# Substitutions in a minibinder against a halobacterial output domain-containing protein

The target was a halobacterial output domain-containing protein from Halobacteria.

Target sequence: MTDDADPRADGDSGADQGPGDTFGVGIQVTAEEFRFVVHVPSDIDAGWTDPEAFQRRIEATTWEVLDREETLRAVGATAEEGETVTLGTVTMRPDGTVVSHGLAAPGRD

Starting binder sequence: SKKLYYVIVFKVKNDPEEIKKAKEIVNSIVESIKKNKKLKLDKVEVEVDDDGKINIYIYYYYVD

In silico complex, binder last:
């Protein structure tokens, strides 16, 4: 319990939600575009209602961990049209706190 | 160079309680996309997969 003066004025409510939810992250290659794909866990918390909040945070985390240009180049070089190449997972709470992640570029590892 | 296109995917057990929960979340996400002037909702697709589960896809992108 961490209510000893709130380590953060507005972040305390997010800490009450436990370990967060784990989202799958992938890139789908099509003839016209790359698609950033987020797979939502089936038991997701009902607090996830703003796609800009969670999609943007997940994408931002992905590009903080992986180099965007190198990753997209690798996906484009290895994926068939229509294929979704997994990049891994991001675990995040509804308040936007990233708890953990397991992200790897294709072709390495 | 085009901006990335976005897809949110739900895979839901074909069970009334699970479907109800998923529908509420999906509807909230769709409404949030529609209210955001920077976003454009393309489509929502629903299918039943080989395992009998319901897959819901929300397609959207940013507009300039």
């Amino acid at each position: 319990m961490t209510d000893d003066a709130d380590p953060r004025a507005d972040g305390d409510s997010g800490a009450d939600q436990g370990p967060g939810d784990t989202f799958g992250v992938g890139i789908q290659v099509t003839a016209e575009e790359f698609r950033f794909v987020v797979h939502v866990p089936s038991d997701i918390d009902a607090g996830w209602t703003d796609p800009e909040a969670f999609q943007r945070r997940i994408e931002a985390t992905t590009w903080e961990v992986l180099d965007r240009e190198e990753t997209l180049r690798a996906v484009g070089a290895t994926a068939e049209e229509g294929e979704t190449v997994t990049l891994g997972t991001v675990t995040m709470r509804p308040d936007g706190t990233v708890v953990s992640h397991g992200l790897a570029a294709p072709g390495r590892d | 160079s085009k901006k990335l296109y976005y897809v949110i995917v739900f895979k839901v057990k074909n069970d009334p309680e699970e479907i109800k929960k998923a529908k509420e979340i999906v509807n909230s996400i769709v409404e949030s996309i529609k209210k955001n002037k920077k976003l454009k909702l393309d489509k929502v697709e629903v299918e039943v997969d080989d395992d009998g589960k319901i897959n819901i896809y929300i397609y959207y992108y940013y507009v300039d």

All structures and effects on binding were computed rather than measured.

## L4→K, Y5→F, Y6→K

These first-strand substitutions scored below the starting binder, which remained the reference, the best design so far. Binder L4 had packed against target F34, F36 and R68, whereas lysine found no stable partner. F5 lost the backbone hydrogen bonds to target F34 and F36. A salt bridge from K6 to target E59 apparently did not compensate.

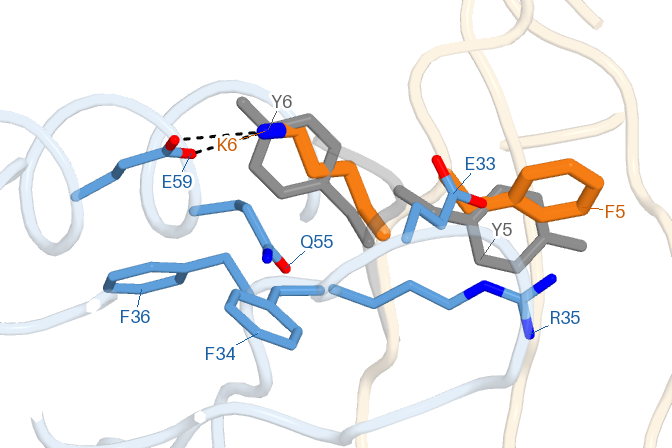
Y5→F and Y6→K near target F34, F36 and E59, with old side chains gray, new ones orange and target residues blue. Only one of the repeated predictions is pictured each time, with dashes for its possible hydrogen bonds; the description keeps to bonds found in a majority of the models.

## V7→Y, I8→Y, V9→Q

Changing the middle of the first strand in this way was strongly disfavored by the calculation. Binder V7 and V9 had paired with the backbone of target F36, V38 and V40, while I8 contacted target F54. The new binder could not be placed reliably, leaving the cause uncertain.

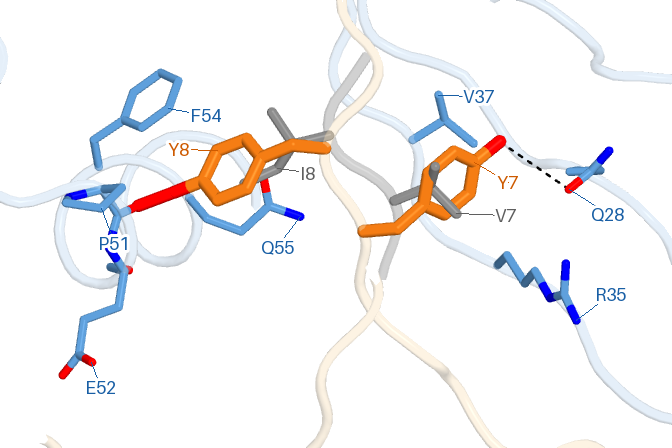
V7→Y and I8→Y near target R35, V37 and F54.

## F10→G, N36→V, Y62→W

This design was expected to reduce affinity greatly. Glycine removed most of binder F10's packing against target V40 and may have loosened the first strand. In the loop after the helix, valine could not replace N36's hydrogen bond to target E52. W62, in the third strand, made no lasting contact.

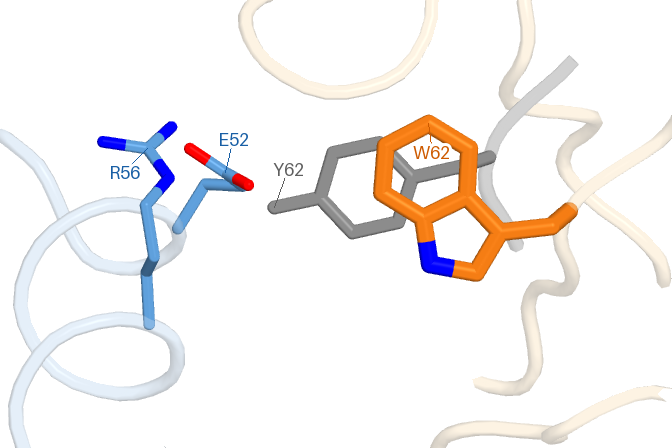
Y62→W near target E52 and R56.

## Y6→L, F10→L, N55→D

The modelled interface deteriorated. Binder Y6 had packed against target F36, Q55 and E59 and hydrogen-bonded to E59; leucine only grazed them. L10 retained contact with target V40, and position 55 stayed outside the interface. The binder helix also lost packing against target T49 and F54.

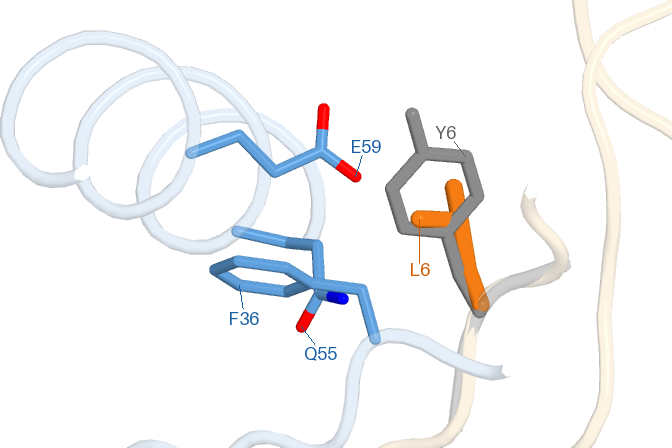
Y6→L near target F36, Q55 and E59.

## K2→L, Y6→M, K11→E

These substitutions were expected to hurt. Near the binder's N-terminus, L2 gained packing against target F34 and L72, but M6 lost the hydrogen bond to target E59, and the helix shed contacts with target T49 and P51. Binder position 11 still only brushed target S42.

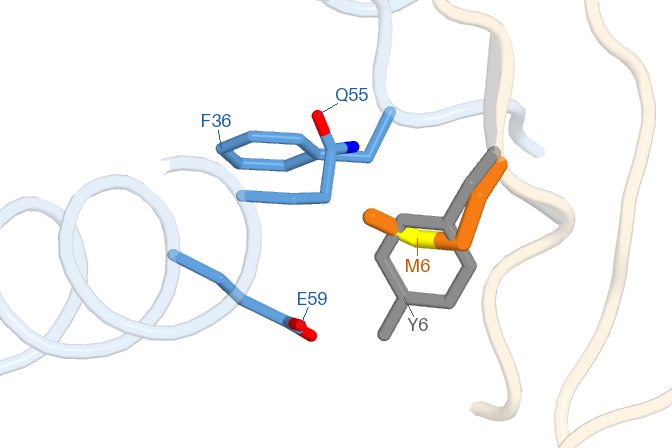
Y6→M near target F36, Q55 and E59.

## I8→M, V9→E, Y62→L

The design scored below the reference. Binder M8 reached target P51 and Q55 as well as F54, and E9 added a hydrogen bond to target H39. Position 62 lost its marginal contacts, and binder I29 left target F54. These mixed changes did not clearly explain the result.

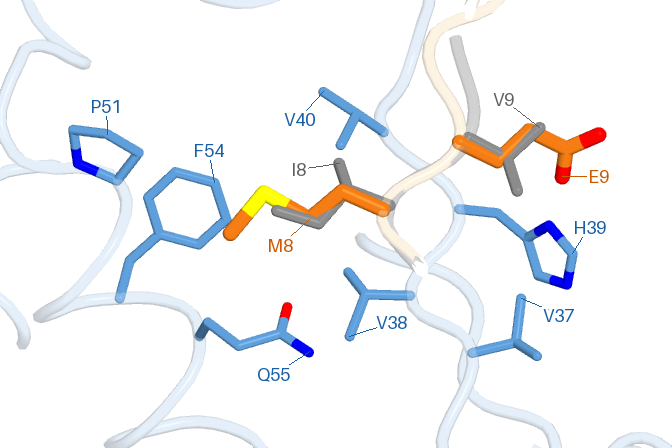
V9→E and I8→M near target H39, P51 and F54.

## Y5→D, Y6→W, V7→Y, K11→Q

The calculation strongly disfavored this combination. Binder Y5 and V7 had paired with the target strand and packed against its R35, with Y6 reaching target E59. No reliable binding arrangement emerged, as in the earlier design containing V7→Y. Tyrosine may be too bulky there, although it was never tested alone.

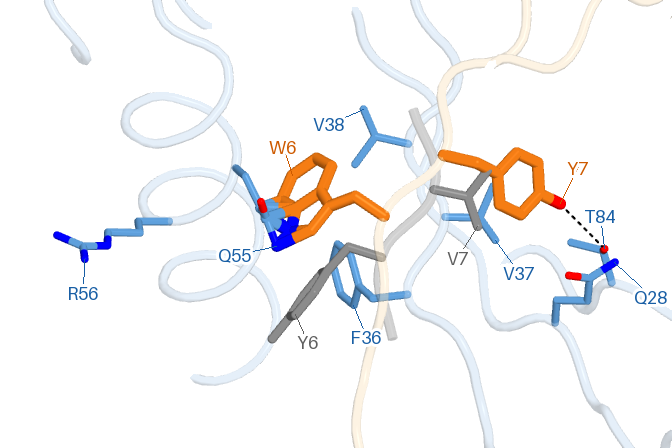
V7→Y and Y6→W near target F36, V37 and Q55.

## V7→I, I8→R, S28→D

A large reduction in affinity was expected. Binder I7 preserved valine's contacts, while D28 in the helix lost target T49. R8 exchanged packing against target F54 for contact with target V40 and a hydrogen bond to the target P51 backbone. Placing a charge among these nonpolar residues was plausibly costly.

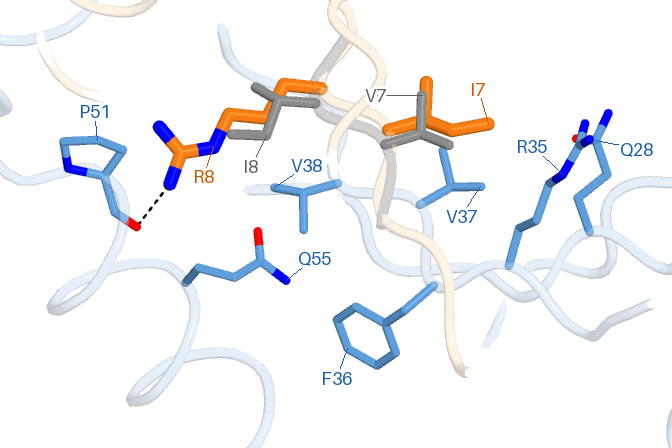
V7→I and I8→R near target R35, V37 and P51.

## Y6→L, F10→L, S32→K

This design scored far below the reference. Binder L6 touched target E59 without a hydrogen bond, and L10 stayed against target V40. In the helix, K32 traded serine's hydrogen bond to target D50 for one to the target T49 backbone, while neighboring residues lost packing. Both leucines had fared less poorly alongside N55→D, suggesting an added cost from lysine.

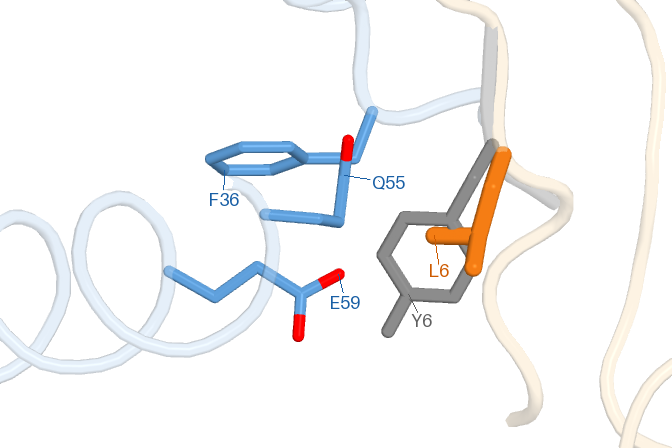
Y6→L beside target F36, Q55 and E59.

## Y5→R, L39→Y, D42→E

These substitutions were favored by the calculation and carried forward as the new reference. Binder R5 kept the backbone pairing and placed a positive charge beside target E33. Previously unengaged positions in the second strand joined the interface: Y39 packed against target E52, and E42 formed a salt bridge with target R35. Their longer reach may have helped, though no substitution was isolated.

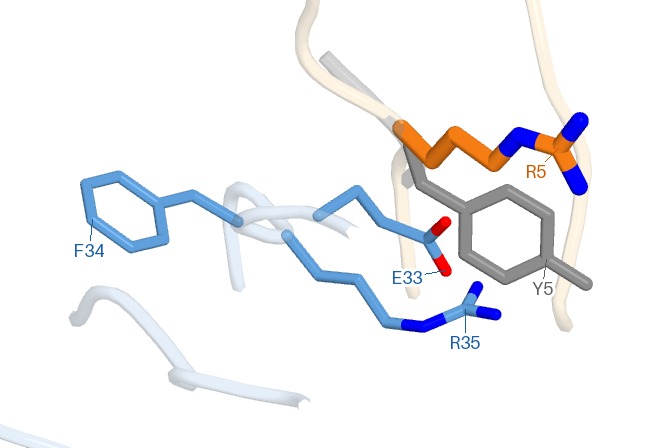
Y5→R near target E33, F34 and R35.

## Y6→I, V9→K, Y39→L

The modelled interface deteriorated sharply. Binder I6 retained only target Q55, and reverting position 39 removed its contact with target E52. K9 kept its backbone hydrogen bonds but stopped packing against target H39. Strand pairing apparently needed support from side chains.

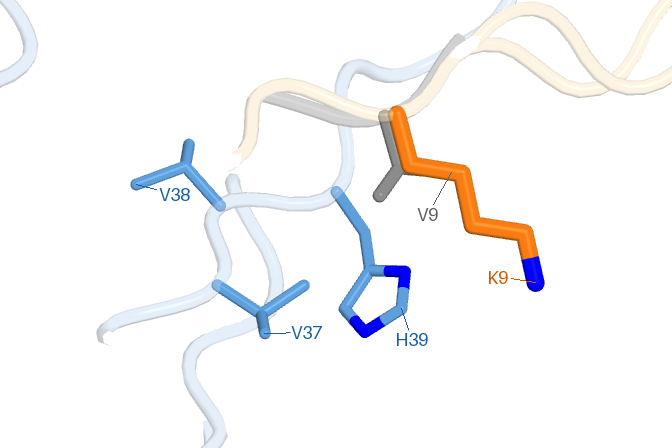
V9→K near target V37, V38 and H39.

## I8→W, F10→W, N36→H, Y59→M

This set was expected to hurt considerably. Binder W8 packed broadly, including against target F23, F54 and I58, and H36 hydrogen-bonded to target E52 and R56. W10 and M59 retained their positions' partners. However, Y6 lost its bond to target E59, and Y39 left target E52, suggesting that the added bulk displaced other contacts.

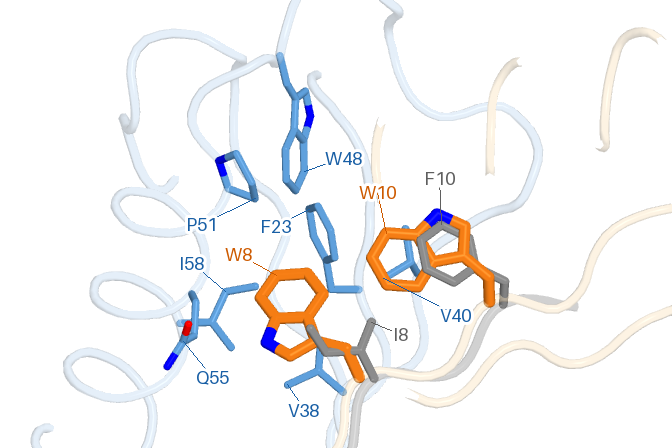
I8→W and F10→W near target F23, V40 and I58.

## K3→R, Y6→L, V7→L, Y60→F

The design scored above the reference and replaced it. Binder R3 extended the backbone pairing at target F34, and neighboring K2 bonded to the target T30 backbone. L7 kept valine's contacts, and F60 packed against target Q55 without needing a hydroxyl. L6 made only glancing contacts, so tyrosine was dispensable here, perhaps because of the N-terminal gains.

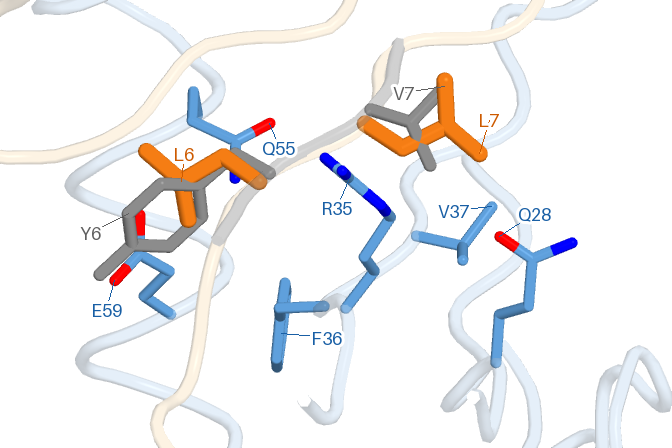
V7→L and Y6→L near target R35, F36 and V37.

## R3→N, L6→F, I29→V, Y62→E

These substitutions were expected to reduce affinity. Binder F6 restored aromatic packing, but N3 lost the backbone bond to target F34. The smaller V29 kept target P51 while losing T49 and F54. Binder Y62 had hydrogen-bonded to target E59 in the reference; glutamate lost that contact, possibly through charge repulsion.

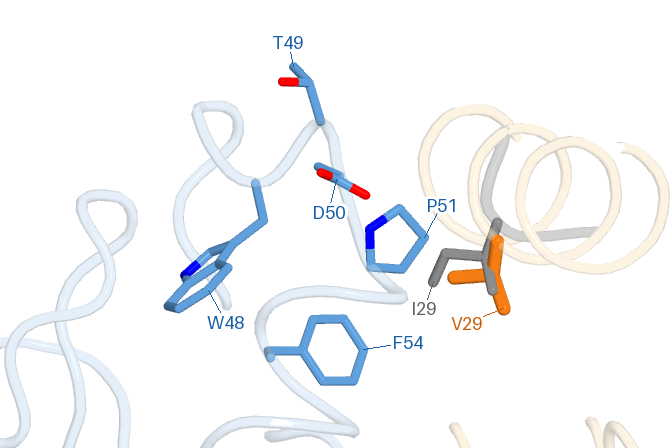
I29→V near target T49, P51 and F54.

## K2→R, N36→S, K38→Y

The modelled interface improved with these loop substitutions, and the design became the reference. Binder R2 added target A31 to lysine's contacts, and S36 both bonded to and packed against target E52. K38 had formed a salt bridge with target E52 but lay near the positive target R56. Tyrosine packed against that arginine instead, plausibly relieving repulsion.

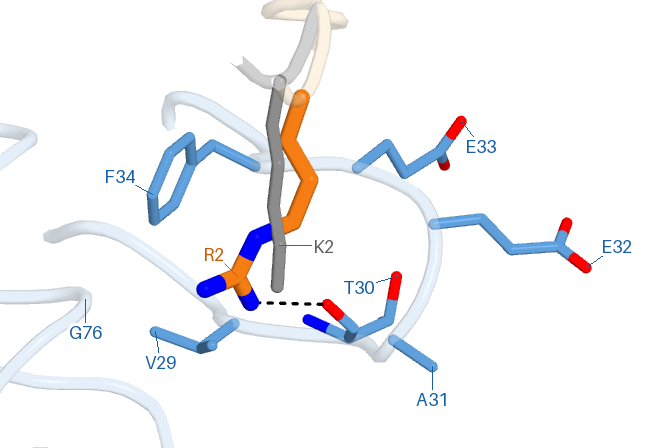
K2→R near target T30, A31, E32 and E33.

## R2→Y, L7→Q, Y38→V

This combination was strongly disfavored by the calculation. Binder Y2 left the target's T30–E33 loop and bonded through its backbone to target R68, while R3 lost its pairing with target F34. Q7 no longer packed against target R35, and V38 contacted target E52 instead of R56. Loosening of the binder's N-terminal segment probably contributed.

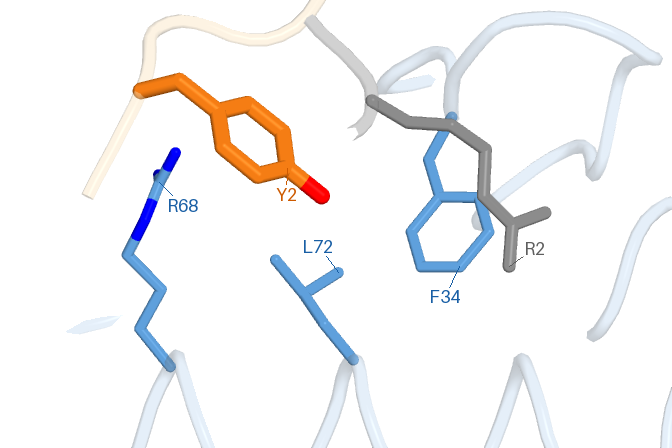
R2→Y near target F34, R68 and L72, with the old binder overlaid on the new pose.

## L6→K, S32→K, Y38→Q, Y39→N

The design scored far below the reference. Binder Y39 had spanned target E52, Q55, R56 and E59, whereas the small asparagine scarcely reached E52. K32 bonded to target T49 instead of the target E52 backbone. A salt bridge from K6 to target E59 and a hydrogen bond from Q38 to target R56 apparently could not replace the aromatic packing.

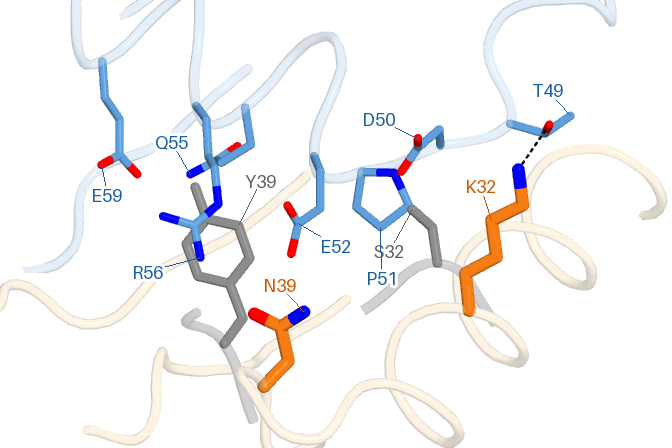
S32→K and Y39→N near target T49, E52 and E59.

## L6→V, I8→W, S28→I

These substitutions were expected to hurt substantially. Binder V6 contacted target Q55 instead of F36, and I28 gained packing against target T49 and P51. W8 packed against target V38, V40, P51, F54 and Q55, where isoleucine had made little contact. Yet binder R2, L4 and F10 lost contacts, again suggesting that tryptophan disturbed the fit elsewhere.

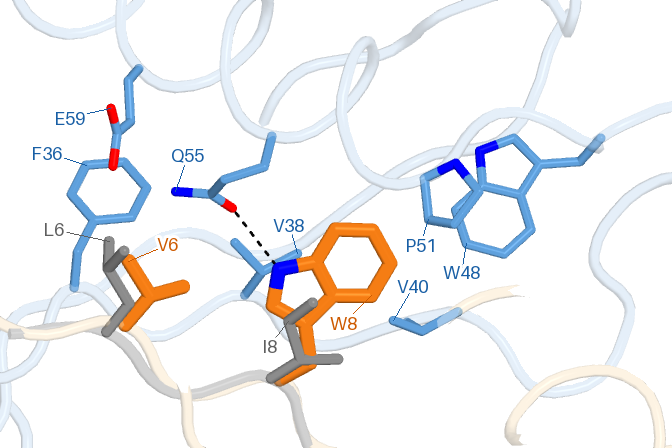
I8→W and L6→V near target F36, V38 and Q55.

## The resulting design

The best design scored far above the start and had a confidently predicted interface. It carried K2→R, K3→R, Y5→R, Y6→L, V7→L, N36→S, K38→Y, L39→Y, D42→E and Y60→F.

Final sequence: SRRLRLLIVFKVKNDPEEIKKAKEIVNSIVESIKKSKYYKLEKVEVEVDDDGKINIYIYFYYVD

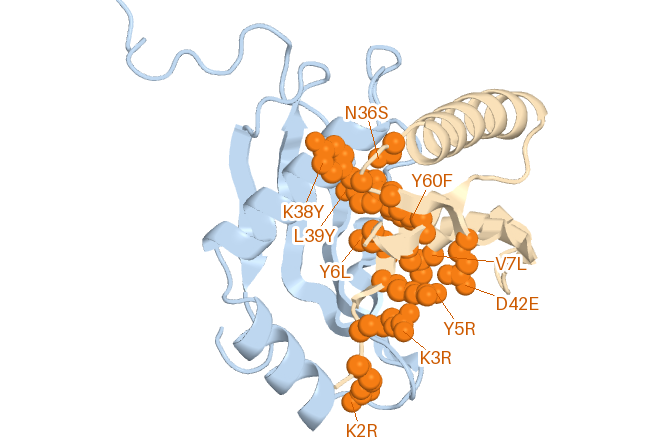
The final complex, with the target pale blue, the binder pale orange and substituted side chains as orange spheres.

## What the predictions favored

The predictions favored a binder strand paired with target F34–V40, with nonpolar side chains at binder positions 4 and 7–10: moderately sized aliphatic ones, then phenylalanine at 10. Arginines at binder positions 2, 3 and 5 suited the region around the target's acidic E32–E33 loop. Against target P51–E59, the favored binder offered isoleucine at 29, small polar residues at 32 and 36, and aromatic rings at 38, 39, 60 and 62.

Disfavored designs included those with lysine at binder position 4, 6 or 32, tyrosine at 7, aromatic or charged residues at 8, or polar residues at 9. Because substitutions always came in groups, these preferences remained inferences. Extra packing at one position was repeatedly disfavored when contacts elsewhere along the interface were lost.